# Mutating a nanobody against a Prunus RING-type E3 ubiquitin transferase

Target (possibly a single domain): MEACIKIEVIVDDVAEDDEVQPAFVPASKSAIEKLERVRVETAGVCCSVCIAEIAVGSEGRGLPCSHIYHEACIVEWLEKSHFCPLCRFSLPA

Starting nanobody: QVQLQESGGGLVQAGGSLRLSCAASGHALDPYIIGWFRQAPGKEREFVGAISWLVGSASYADSVKDRFTISRDNAKNTVYLEMNNLKPEDTAVYYCAAGRIARLLLNRPEGYDYWGQGTQVTVSS

Residues are numbered sequentially along each chain, not by an antibody scheme. All structures and mutation effects here were computed, not measured.

Initially, the binder's CDR2 lay against target V49, C50 and I51 and reached the helix bearing E76, W77 and K80. CDR3 stretched from target P85 and L86 to I5 and E8. Each mutant was built on the template, meaning the best design up to that point.

## A58M and L104N

This pair was expected to weaken binding greatly. Binder A58 had only grazed target I51, and L104 target I7, E8 and V9. The mutant had no reliable pose, and such faint contacts did not explain why. The template stayed.

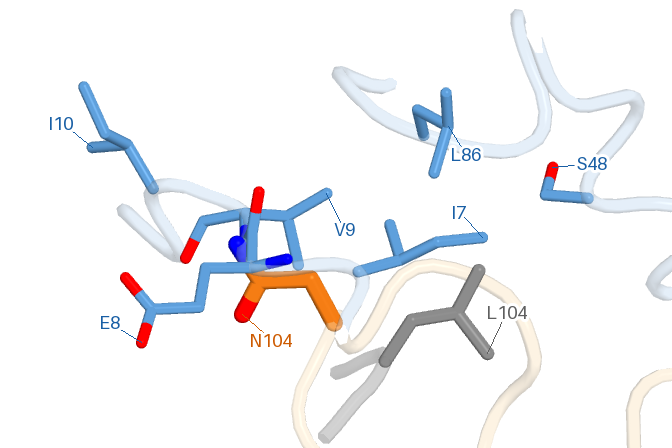
L104N laid onto the earlier pose near target I7, E8 and V9, with the old side chain gray, the new one orange and target residues blue. In every panel, a dashed line is a polar contact in that particular model; the text counts only contacts that most of the models share.

## V55I and I101L

Judged against the template, V55I with I101L conferred diminished predicted binding and was dropped. Binder V55 had rested on target V49 and C50, and I101 on target S48, W77 and P85. Both replacements were hydrophobic, yet the pose became uncertain, suggesting that shape mattered too.

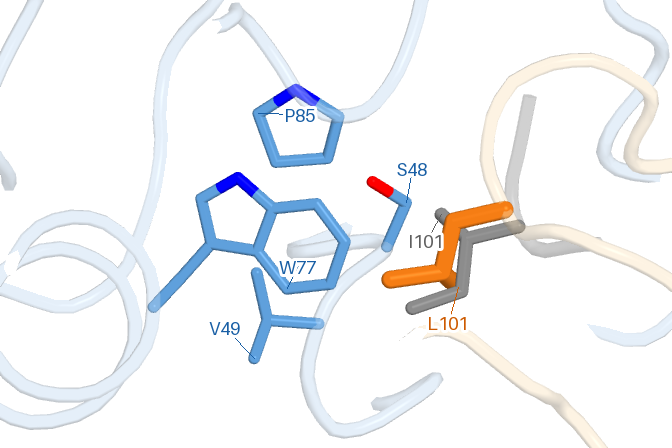
I101L with target S48, V49, W77 and P85.

## A58E and A102F

The short version for these mutations: likely much worse binding. Binder A102 had sat against target L86, and A58 at the edge of target I51. No dependable pose emerged, perhaps because of the added bulk or the new charge. Neither was kept.

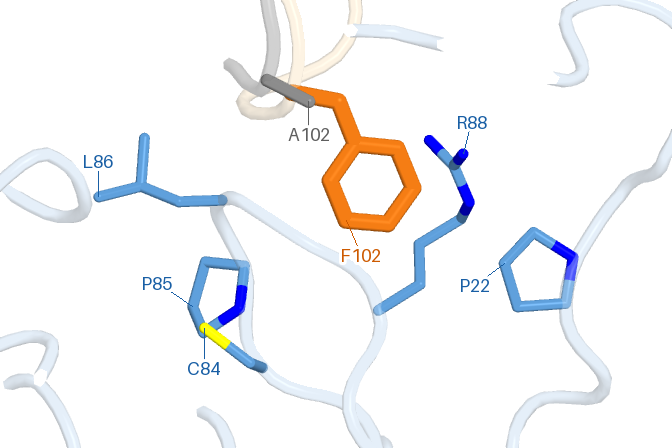
A102F with target P85, L86 and R88.

## S52D, L54I and L104P

Compared with the template, this mutant showed a large predicted loss of affinity and was discarded. Binder S52 had hydrogen-bonded to the backbone of target V49, L54 had covered target E76, W77 and K80, and L104 had been peripheral. Aspartate cannot normally donate a side-chain hydrogen bond, and proline restricts a loop, but without a trustworthy pose the cause stayed open.

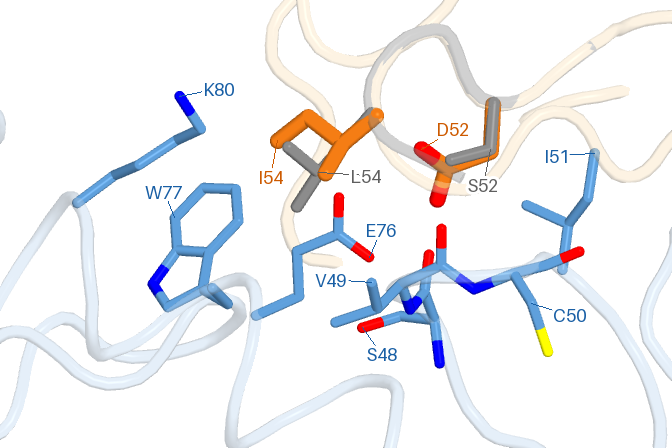
S52D and L54I laid onto the earlier pose near target V49, C50, E76, W77 and K80.

## A28D and A102G

These mutations greatly improved predicted affinity and gave a new template. Binder A28 had brushed target F24, whereas D28 made no lasting contact. G102 only skimmed target L86, on which alanine had packed.

The pose shifted: binder V55 gained target C73 and E76, and I101 gained target V49, while binder D62 left target M1. Glycine may have let CDR3 settle differently, though neither mutation was tested alone.

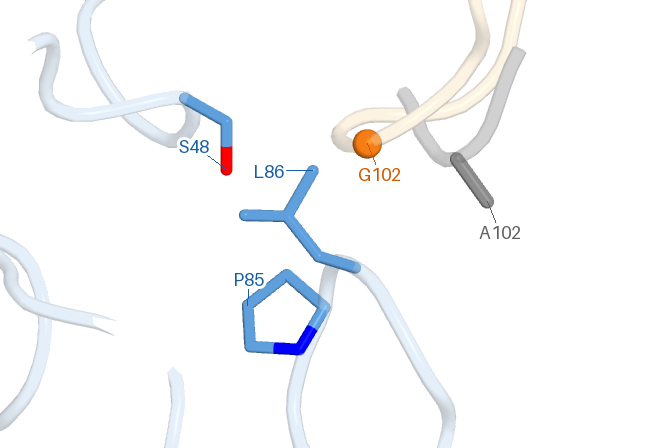
A102G with target S48, P85 and L86.

## D30W, L105R and D113K

There was reason to expect stronger binding from this trio, which became the template. Binder W30 traded a salt bridge with target K80 for packing on target F24, W77 and K80, a surface suited to a broad ring. Binder L105 had barely reached target I7, but R105 packed there and formed a salt bridge with target E8.

Binder D113 had lain near the like-charged target D18, whereas K113 paired with target D17. The pose moved again, and any of these changes could have helped.

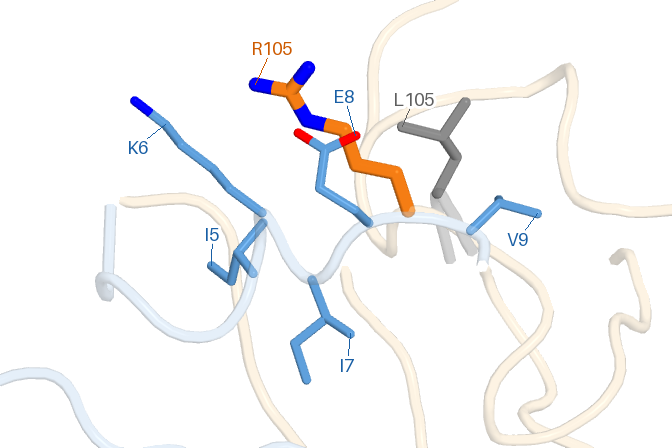
L105R with target K6, I7 and E8.

## H27Y and S52Y

This pair was expected to weaken binding severely and was rejected. No convincing pose was found. Binder H27 had made no stable contact, while S52 had sat against target V49 and C50, so crowding at position 52 was the more plausible cause.

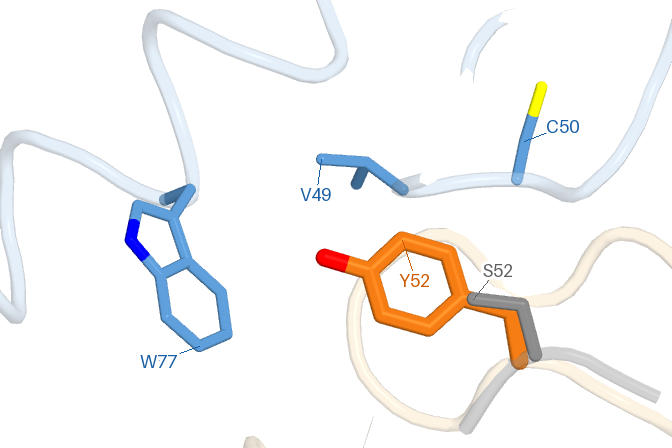
S52Y with target V49, C50 and W77.

## G102A and N107G

Against the template, these mutations made essentially no difference to predicted binding and were not adopted. Binder A102 again packed on target L86, so glycine there did not appear essential. G107 lost asparagine's packing on target I5 but kept their main-chain hydrogen bond, which needs no side chain.

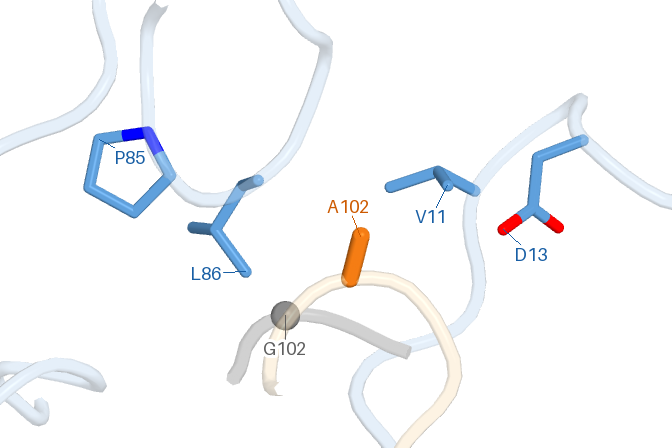
G102A with target V11, P85 and L86.

## S52L and L104K

The verdict here was likely much worse binding, and the template stood. Leucine removed the hydroxyl of binder S52, beside target V49, while lysine put a charge at position 104, near target I7 and V9. Like earlier mutants at either position, this one lacked a credible pose.

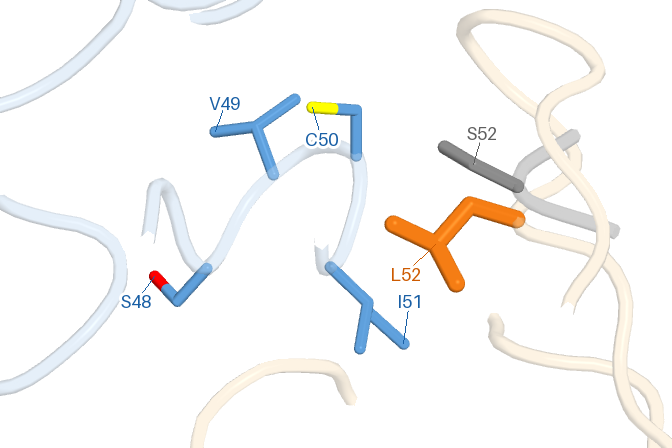
S52L with target V49, C50 and I51.

## I101W and N107H

Relative to the template, this mutant showed a predicted loss of affinity and was set aside. Binder W101 kept target W77 and reached F83, P85 and R88, but gave up isoleucine's contact with target V49. H107 still bonded to the backbone of target I5, though no longer through its own main chain. Broader contact apparently did not compensate for the altered fit.

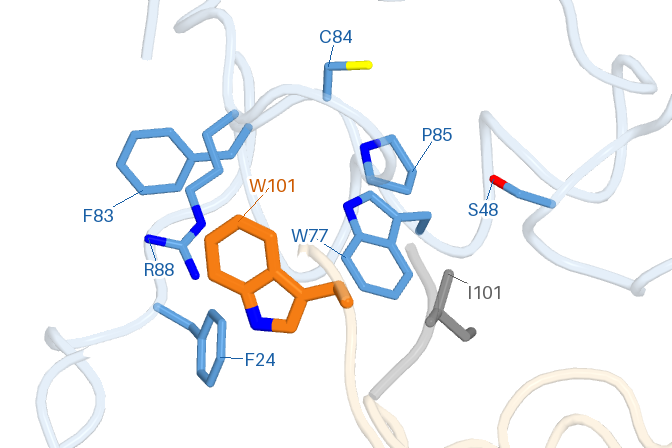
I101W with target W77, F83, P85 and R88.

## L54Y and K113L

These mutations sharply weakened predicted affinity and were not retained. Binder Y54 hydrogen-bonded to the backbone of target E76 but lost leucine's packing on target W77. L113 touched target D17 without the salt bridge lysine had made. Either loss could have been costly.

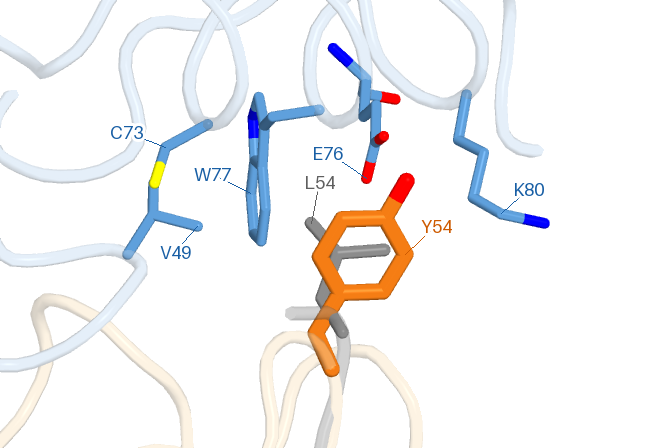
L54Y with target E76, W77 and K80.

## R105I and N107D

There was reason to expect neither stronger nor weaker binding, so the template remained. Binder I105 packed on target K6 and V9, abandoning arginine's salt bridge with target E8. D107 lost the main-chain bond to target I5 but formed a salt bridge with target K6. The losses and gains may have cancelled.

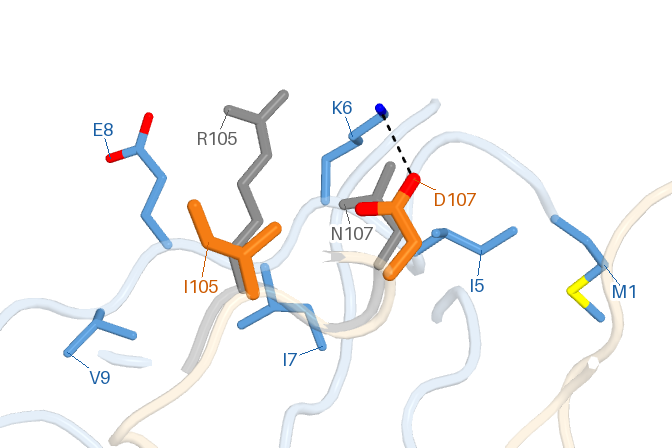
R105I and N107D with target I5, K6, E8 and V9.

## L54I and G102A

This pair was expected to weaken binding and was dropped. Binder I54 touched target V49 and W77 but lost target E76 and K80, while A102 only brushed target L86. Because G102A had been tolerated in another pairing, suspicion fell on isoleucine, whose earlier branching may suit the helix less well.

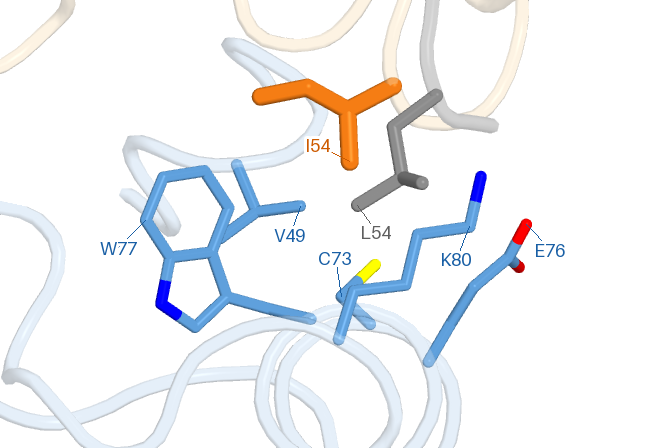
L54I with target V49, E76, W77 and K80.

## W30F and R105L

Judged against the template, these mutations left predicted binding about the same and were not kept. Binder F30 covered target F24, W77 and K80 as tryptophan had, and added target S81. L105 exchanged target I7 and E8 for I10. Either ring seemed adequate, and the salt bridge to target E8 looked dispensable.

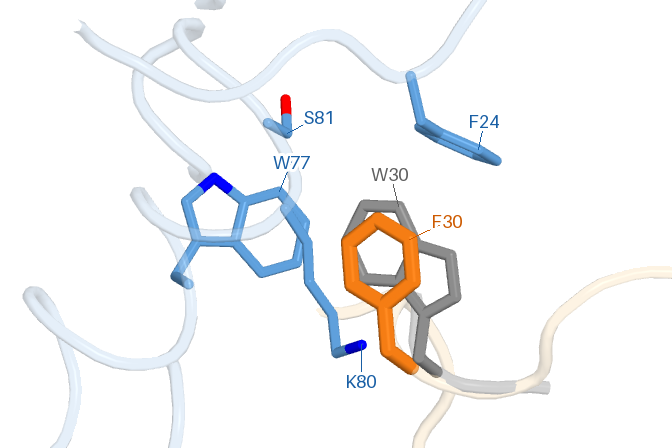
W30F with target F24, W77, K80 and S81.

## R100Y and L106V

In short, binding was likely better, and this mutant became the template. Binder R100 had paired with target D18 but lain close to the positive target R88. Neutral Y100 packed on target Q21 instead, plausibly relieving repulsion.

Binder V106 preserved leucine's main-chain bond to target I5 and its packing on target I5 and I51. Binder R105 also gained a bond to the backbone of target K6. The two mutations' contributions could not be separated.

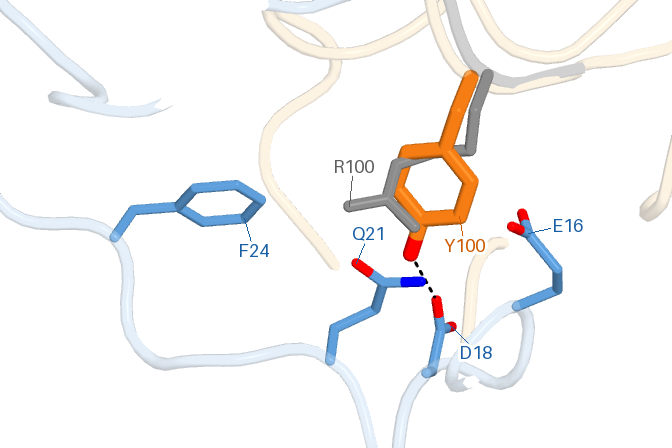
R100Y with target D18, Q21 and F24.

## W30G, Y100R and K113R

Compared with the template, this mutant lost predicted affinity and was rejected. Binder G30 barely reached target W77, leaving the ring's broad patch uncovered. R100 packed on target F24 but again approached target R88. R113 lost lysine's packing and hydrogen bond at target E16. Each change offered a possible explanation.

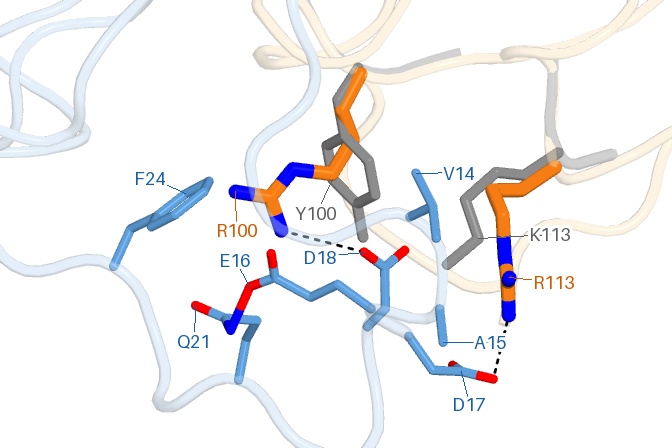
Y100R and K113R with target E16, D17, Q21 and F24.

## V55N, Y100T and I101M

These mutations greatly weakened predicted affinity and were discarded. Polar binder N55 kept target C50 but lost target V49, C73 and E76, and T100 let go of target Q21. M101 retained target V49 and W77 and added P85, so the lost packing at 55 and 100 seemed the likelier cause.

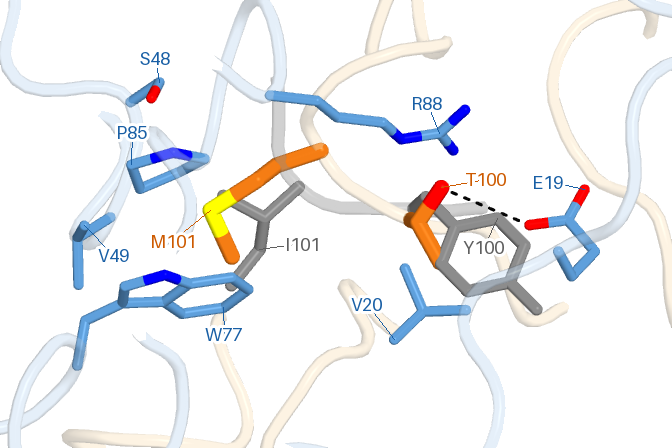
I101M and Y100T with target V49, W77, P85 and R88.

## The final design and what the target favors

The best design was the R100Y and L106V mutant, which also carried A28D, D30W, A102G, L105R and D113K. It had a confidently modelled interface and was predicted to bind far better than the start.

Final nanobody: QVQLQESGGGLVQAGGSLRLSCAASGHDLWPYIIGWFRQAPGKEREFVGAISWLVGSASYADSVKDRFTISRDNAKNTVYLEMNNLKPEDTAVYYCAAGYIGRLRVNRPEGYKYWGQGTQVTVSS

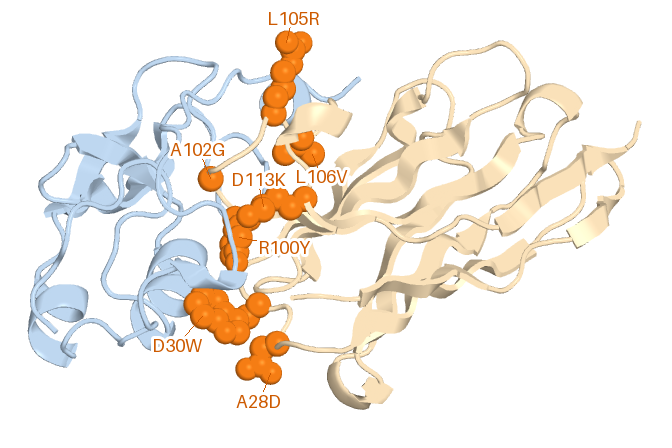
The final complex, with the target pale blue, the binder pale orange and side chains differing from the start as orange spheres.

The predictions favored a closely fitted hydrophobic core: an aromatic residue at binder position 30 over target F24, W77 and K80, leucine at 54 on the helix, valine at 55 against target V49 and C73, and isoleucine at 101 between target V49 and W77. Binder serines 52, 57 and 59 bonded to the backbone of target V49 to I51.

In CDR3, they favored glycine or alanine at 102, tyrosine at 100 and lysine at 113 facing the acidic stretch at target E16 to D18. Binder positions 106 and 107 held target I5 through the main chain, and both 105 and 107 accepted varied side chains.

Changes to avoid, all judged from combined mutations, included replacing binder S52, A58 or L104, reshaping 54, 55 or 101, adding a ring at 102, and stripping the ring from 30.